# Shaping a minibinder against a Flavobacterium lipocalin-like protein

The target is a lipocalin-like domain-containing protein from Flavobacterium, possibly one domain of it: MKHLLALALAFLCNFAFAQTDTQLRYTSSSRQFFMWNEKTQSYELKDNEEEHSLIDIREQVNKNSGYAVICMTDDGKTRLFHGNITGYTKSENGESTWSLRSKILKSRIVLNVEKKTLTYSYEANDERYMKIFVFKLEFPE

The starting design is a 64-residue minibinder: NQEELSEEFEELIEIAVERLENPDLSPEEKVEVLNALFDMEIRGEREGVSPETIERIREVIESV

Computed backbone of the complex, before any changes:
Amino acid sequence: MKHLLALALAFLCNFAFAQTDTQLRYTSSSRQFFMWNEKTQSYELKDNEEEHSLIDIREQVNKNSGYAVICMTDDGKTRLFHGNITGYTKSENGESTWSLRSKILKSRIVLNVEKKTLTYSYEANDERYMKIFVFKLEFPE
Amino acid sequence: NQEELSEEFEELIEIAVERLENPDLSPEEKVEVLNALFDMEIRGEREGVSPETIERIREVIESV
């Protein structure tokens, strides 16, 4: 076994680390993809896939800081979306919203536990409209 | 100190890059590496790791 791999695991586990955060992890086997339609002035369903996704939200210190990672299988390939948490709100109906930012994306996660959905909206710096994934979440019984 | 922490982070960055270059890395393992890089970025900024090292972390994150 390579010494570097063992060392990496030890460092990552130990150093993750002193400031233990809250980790929320969701899985999904079904997702829909929506894009804005200028003609109808509404979002149009573009894709409906039965493929696996992992959503990992890590809040550090409080809910307004940390990061999120979405990892999905898309036609046999892994697709990743990620960003730093820049804000958090919770609505009166119990929906949680995390605002996210990376160098290339502005994005948002909306969690609705009651509906068992997680909505991920994102847009690149030069785009006008967000693109939207809606994940149907799996919960342990 | 800050200089020692920056050097330690540079080693960890190299380990992360090597793992990400492995074509057999599972999706779950990629998420774990990405999480570690984010943790380093956040902690590094808080604790005064050099700006050059922080930018390297960001570059690796954006490459994933």

The site is a face of the target's β-sheet. From the binder's second helix, Val31, Leu34 and Phe38 cover a patch that includes target Leu54, Tyr67, Val69, Cys71 and His82. Alongside, binder Asn35 hydrogen-bonds to target Asp56, and binder Asp39 pairs with target Arg58. The third helix reaches target His82 and Lys103.

All structures and changes in binding here come from computation, not measurement.

## The second helix around target Tyr67

Does Asp39Asn/Ile61Val improve complementarity with the target? No, predicted binding is far worse. Binder Asp39 has a salt bridge to target Arg58 and hydrogen bonds to Gln60 and Tyr67, while binder Ile61 has a backbone hydrogen bond with target His82. The variant cannot be placed reliably on the target. Losing the negative charge may matter, but this round cannot separate the two replacements.

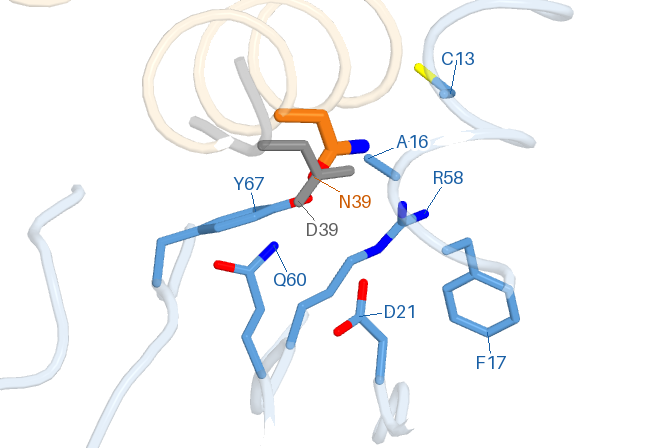
Asp39Asn, with the old side chain in gray, the new one in orange, and target residues including Arg58, Gln60 and Tyr67 in blue. These views use one predicted model apiece and draw its polar contacts as dashes; only those that persist from model to model count as bonds in the text.

Does Pro27Met/Asn35Leu/Ala36Lys weaken the interaction? Yes, it is predicted to weaken greatly. Binder Met27 reaches target His52, Ser53 and Cys71 through Thr73, much more surface than proline does, and Lys36 meets target Phe11. However, Leu35 cannot keep asparagine's hydrogen bond to target Asp56, the binder shifts, and Asp39 loses its bond to target Gln60. Pressing a nonpolar side chain against a carboxylate is one plausible cost.

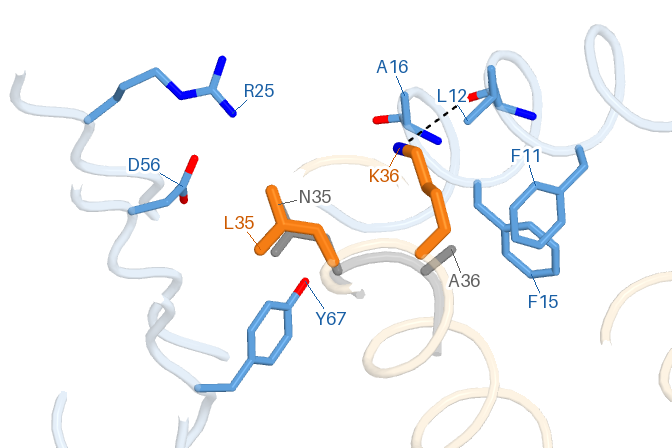
Asn35Leu/Ala36Lys beside target Phe11, Asp56 and Tyr67.

Is the Phe38Met/Val64Trp variant predicted to bind more strongly? No, it is expected to bind far more weakly. Binder Phe38 lies across target Tyr67, Val69 and His82 through Asn84, while Val64, at the binder's end, grazes target Leu80 and His82. No trustworthy arrangement emerges for the variant. Methionine may be a poor substitute for the flat ring, or tryptophan may be too bulky.

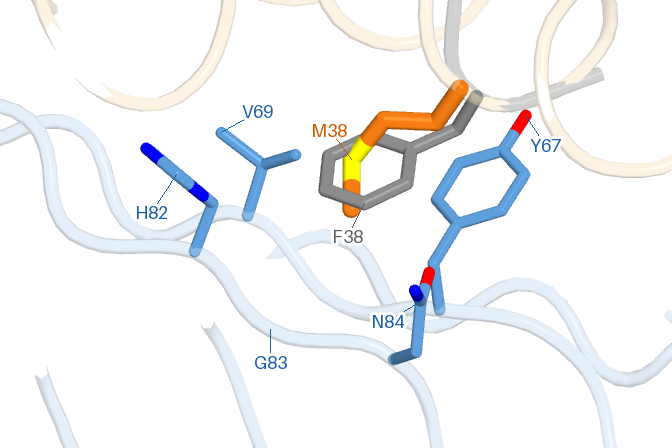
Phe38Met with target Tyr67, Val69, His82 and Asn84.

Is the Asn35Asp/Ile42Asn version a better binder than the running best? No, it is modelled as a far poorer one. Binder Asp35 gains a salt bridge to target Arg25 but faces the like charge of Asp56. Binder Asn42 hydrogen-bonds to target Gln60 while giving up isoleucine's contact with Gly66 and Tyr67, and binder Asp39 also loses hold of that tyrosine. Repulsion and poorer coverage of the ring may both contribute. The starting design remains the running best.

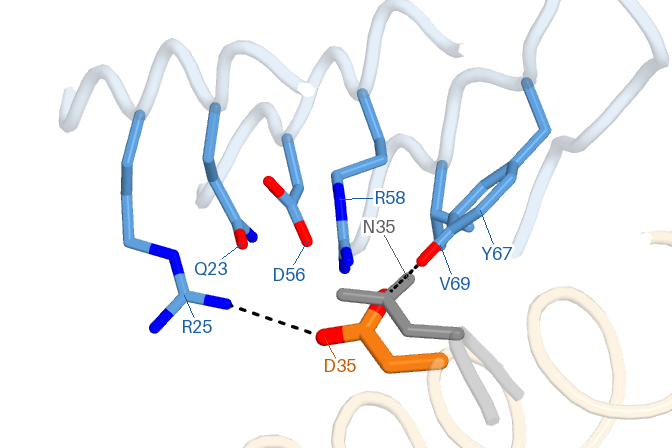
Asn35Asp beside target Arg25, Asp56 and Tyr67.

## The first and second helices

Suppose Arg19Met were present. Would the design become a poorer binder? No, it is predicted to be a better one, and it becomes the running best. Binder Arg19, on the first helix, only grazes target Leu9, and Met19 has no consistent partner, so local contacts do not explain the gain. The binder shifts: Glu32 forms a salt bridge with target Arg25, and Leu34 moves from target His82 to Leu80. The benefit may be indirect.

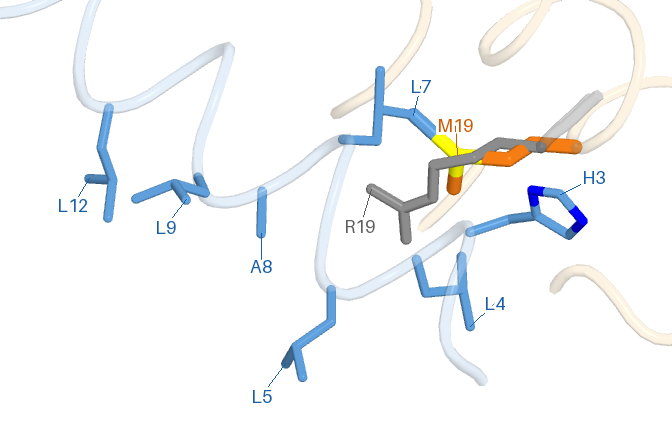
Arg19Met near target Leu5, Leu9 and Leu12.

Is it correct to say that Val33Ser/Asp39Glu outperforms the running best? Yes, it does in the prediction, and both replacements are carried forward. Binder Ser33 brushes target Leu9, whereas valine has no lasting partner. Binder Glu39 keeps the hydrogen bond to target Tyr67 and trades Arg58 and Gln60 for Ala16, Phe17 and a hydrogen bond to Thr20. Elsewhere, binder Pro27 settles against target His52 and Cys71, and Glu28 against target Leu54, as some other contacts lapse. Glutamate's longer reach may help, though its effect is not isolated.

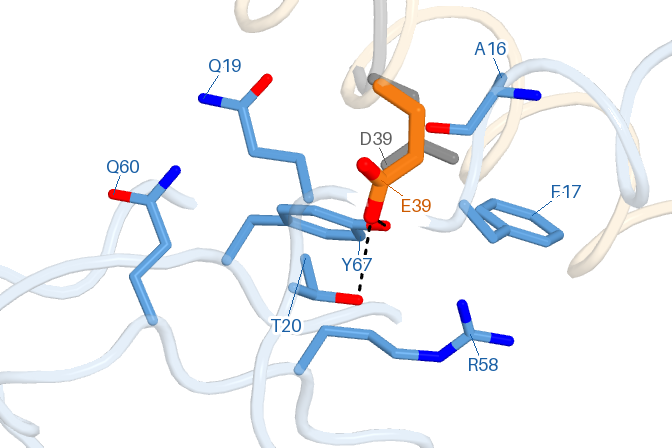
Asp39Glu with target Ala16, Phe17, Thr20 and Tyr67.

## The edges near target His52 and Lys103

Does Leu25Arg/Glu28Pro/Glu62Lys improve the fit at the interface? No, computed binding worsens sharply. In the running best, the binder's loop residue Leu25 skims target Thr78, Glu28 rests on target Leu54, and Glu62 lies against target Lys103. The variant's position is too uncertain to read contacts from. Repulsion between the two lysines is plausible, but either of the other replacements could be responsible.

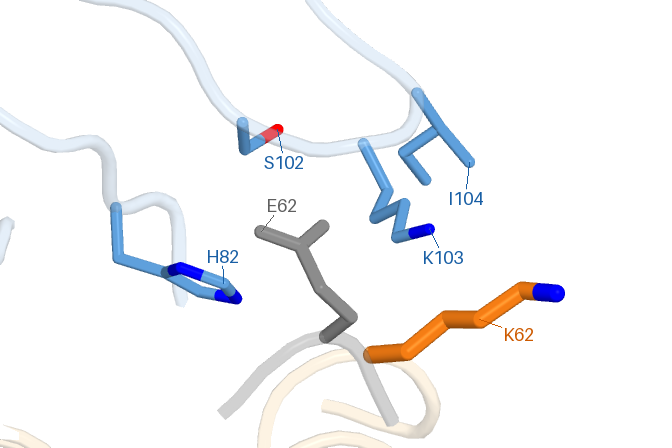
Glu62Lys near target His82 and Lys103.

Does Pro27Leu/Arg43Glu/Glu62Asp weaken the interaction? No, the predicted interaction tightens, and all three replacements join the running best. Binder Leu27 adds target Ser53 and Met72 to proline's contacts with His52 and Cys71. Binder Glu43 gives up arginine's packing and hydrogen bond with target Phe15 and only brushes Gln19, while binder Asp62 stays against target Lys103. Elsewhere, binder Lys30 meets target Cys71, and the binder's own Arg58 hydrogen-bonds to target Asn84. Leucine's wider coverage may help, although this round cannot apportion the credit.

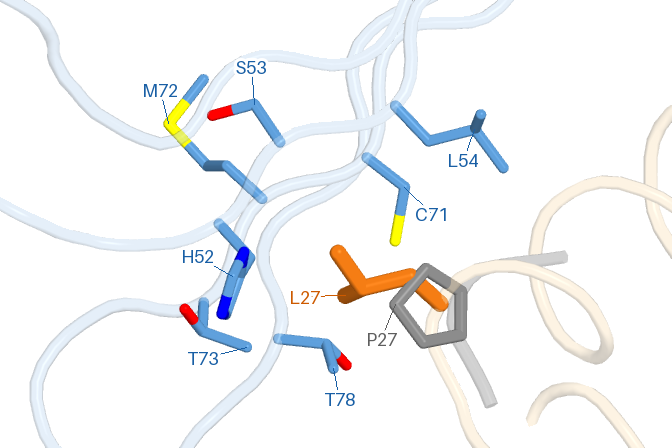
Pro27Leu with target His52, Ser53, Cys71 and Met72.

## The strands bearing target Asp56, Val69 and His82

Is the Val31Arg/Leu34Ile/Ile61His variant predicted to bind more strongly? No, its modelled binding is far weaker. Binder Val31 sits on target Leu54, Asp56 and Val69, binder Leu34 covers target Val69 and His82, and binder Ile61 has its backbone bond with that histidine. The variant finds no dependable seat. A long, charged arginine may not fit where valine does, though the three effects are confounded.

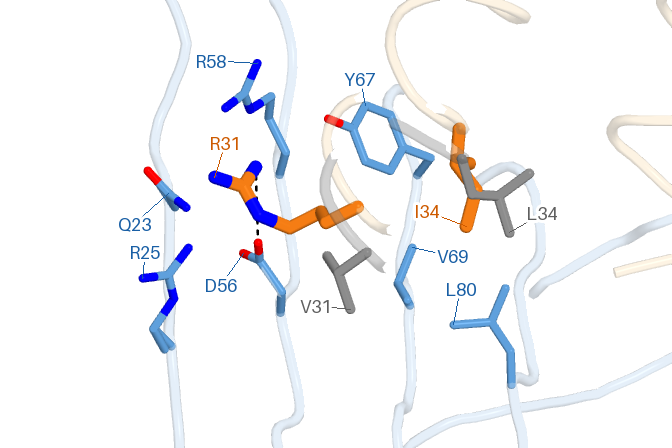
Val31Arg/Leu34Ile near target Asp56, Tyr67, Val69 and Leu80.

Does Ile61Trp make a better binder than the running best? No, it makes a far poorer one in the prediction. Binder Trp61 retains the backbone bond with target His82, packs against Tyr67 and His82, and hydrogen-bonds to Asn84. The second helix, however, rearranges its contacts: despite some additions, Leu34 loses target His82, Asn35 loses its bond to target Asp56, and Phe38 loses target Val69. The large indole probably disturbs interactions worth more than those it adds.

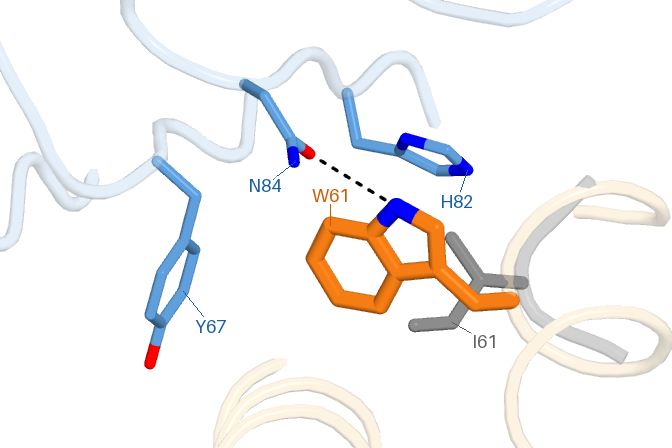
Ile61Trp with target Tyr67, His82 and Asn84.

Suppose Asn35Glu were present. Would binding suffer? No, it is expected to be about as good as before, and the replacement is not kept. Binder Glu35 exchanges the hydrogen bond to target Asp56 for salt bridges with Arg25 and Arg58, while sitting near Asp56's negative charge. Binder Val31 also loses touch with that aspartate. Gains and costs seem to cancel, perhaps because glutamate reaches both arginines, whereas aspartate at this position pairs only with Arg25.

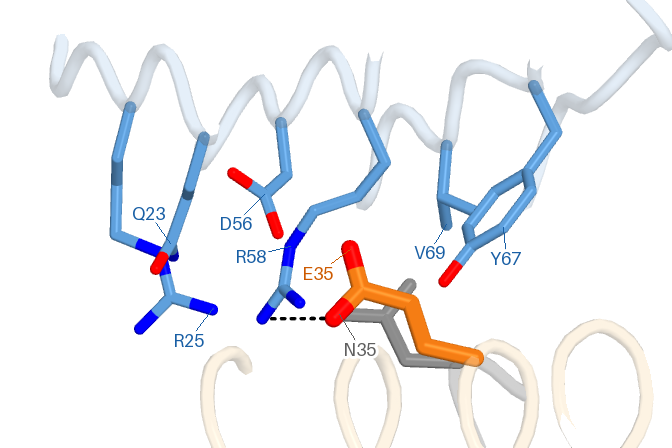
Asn35Glu among target Arg25, Asp56, Arg58 and Tyr67.

## The rim at target Lys103, Cys71 and Asn84

Is it correct to say that Asp62Glu outperforms the running best? No, it is predicted to underperform. Restoring the binder's original glutamate adds a hydrogen bond to the backbone of target Lys103, and binder Leu5 meets target Phe15, but binder Arg58 loses its bond to target Asn84. This lone reversal shows that Asp62 is preferred in this setting, possibly because the shorter side chain lets the third helix sit more favorably.

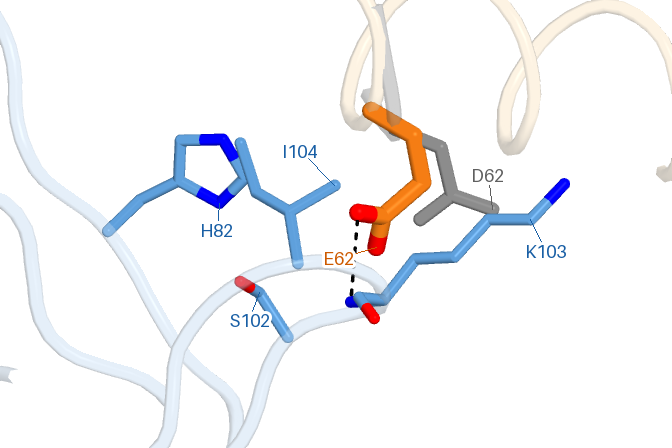
Asp62Glu beside target Ser102, Lys103 and Ile104.

Does Leu27Phe improve complementarity? No, computed binding is much worse. Binder Phe27 keeps target His52 and Cys71 and gains Leu54, but leaves Ser53 and Met72. Binder Lys30 also comes away from target Cys71. Both side chains are hydrophobic, so shape is the likely difference: a rigid ring may follow this surface less well than leucine.

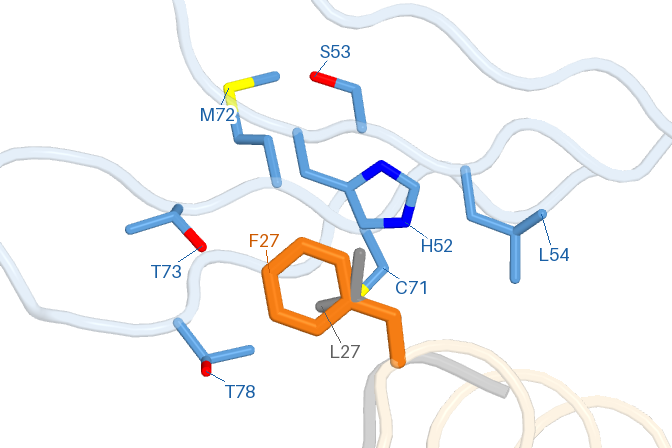
Leu27Phe with target His52, Ser53, Leu54, Cys71 and Met72.

Does Arg58Trp in the binder weaken the interaction? Yes, the modelled interaction is weaker. Arginine hydrogen-bonds from the third helix to target Asn84, which tryptophan scarcely reaches. A long, flexible hydrogen-bond donor seems to suit this polar spot better than an aromatic ring.

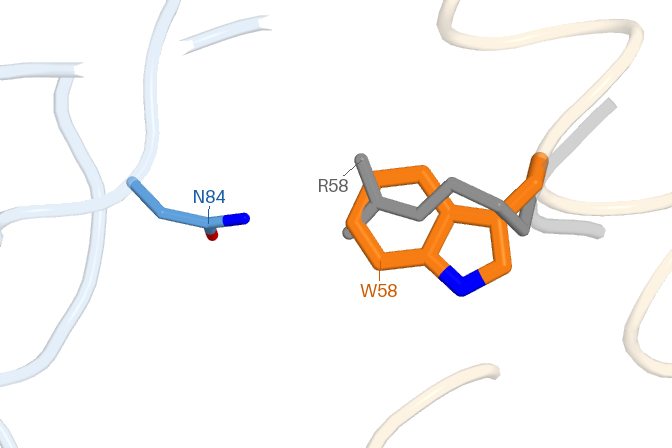
Binder Arg58Trp near target Asn84.

## The charged patch around target Arg25

Is the Glu32Asn/Glu43Met variant predicted to bind more strongly? No, it comes out comparable, and the running best stands. Binder Asn32 replaces the salt bridge to target Arg25 with a hydrogen bond, while binder Met43 lies against target Phe11 and Phe15, where glutamate only grazes Gln19. New hydrophobic contact may offset the lost charge pair, or neither change may matter much.

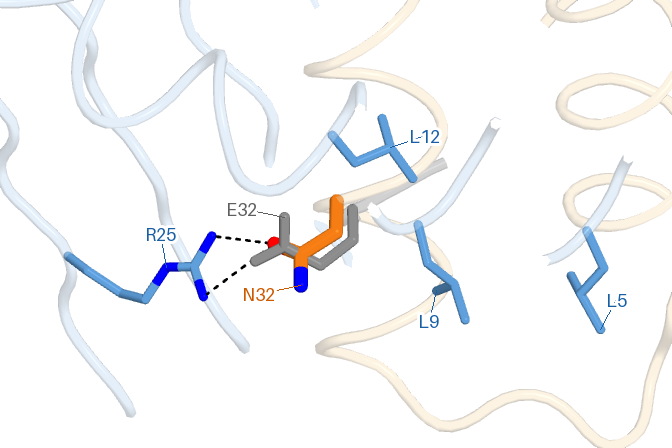
Glu32Asn near target Leu9, Leu12 and Arg25.

Is the Asn35Ala/Arg58Glu/Val64Ala version a better binder than the running best? No, it is predicted to be poorer. Binder Ala35 still touches target Tyr67 but loses the bond to Asp56, and binder Glu58 loses target Asn84. Binder Ala64 merely skims target Leu80, where valine covers Leu80 and His82. Neighboring contacts change too, with binder Phe38 leaving target Val69 and Ile42 leaving target Gln60. Each replacement removes an interaction, so the cost may be shared.

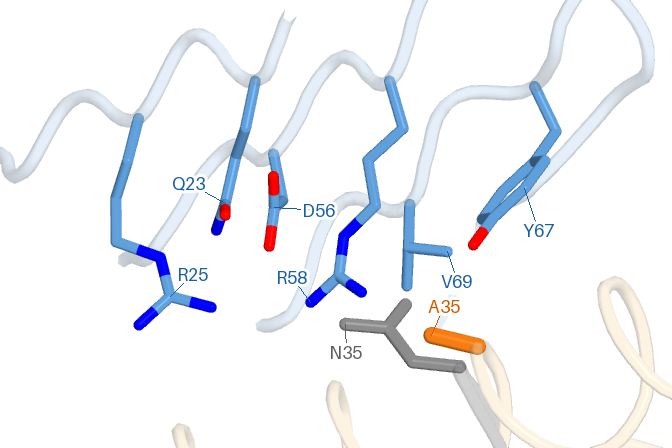
Asn35Ala beside target Asp56, Tyr67 and Val69.

## The whole interface

The overall best design carries Arg19Met/Pro27Leu/Val33Ser/Asp39Glu/Arg43Glu/Glu62Asp and is predicted to bind far better than the starting design.

Its sequence is: NQEELSEEFEELIEIAVEMLENPDLSLEEKVESLNALFEMEIEGEREGVSPETIERIREVIDSV

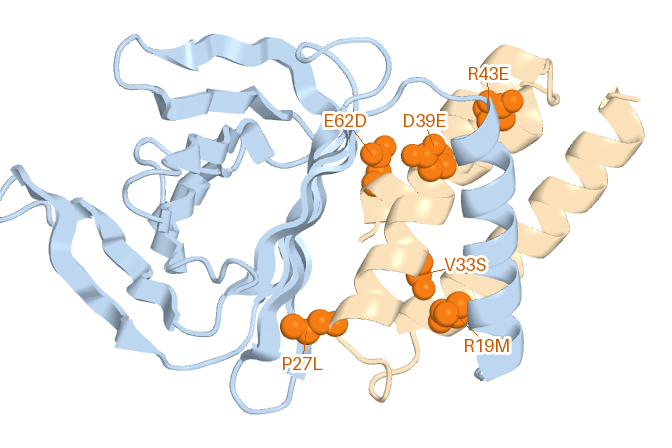
The final complex, with the target in pale blue, the binder in pale orange, and side chains that differ from the start as orange spheres.

The predictions favor a binder whose second helix lays a hydrophobic stripe across the target's sheet: Leu27, Val31, Leu34, Phe38 and Ile42. At position 27, leucine is clearly preferred to phenylalanine. The other four are changed only in combination, but every such variant fares far worse.

Beside that stripe, the favored binder has polar partners for the target's charges. Asn35 hydrogen-bonds to target Asp56, with glutamate a comparable alternative, and Glu39 engages target Tyr67 and, in the final model, target Arg58. Glu32 pairs with target Arg25, though that charge may be dispensable. On the binder's third helix, the predictions favor Arg58 reaching target Asn84, isoleucine at 61 beside target His82, and the short Asp62 against target Lys103. Methionine is preferred to arginine at binder position 19, where it rests on target Leu5 in the final model.

The predictions disfavor large aromatic side chains at binder positions 27, 58 and 61, even when they add contacts. Less certainly, since the evidence comes from combined replacements, they also argue against positive charge at 31 or 62, nonpolar side chains at 35, and removing the acid at 39.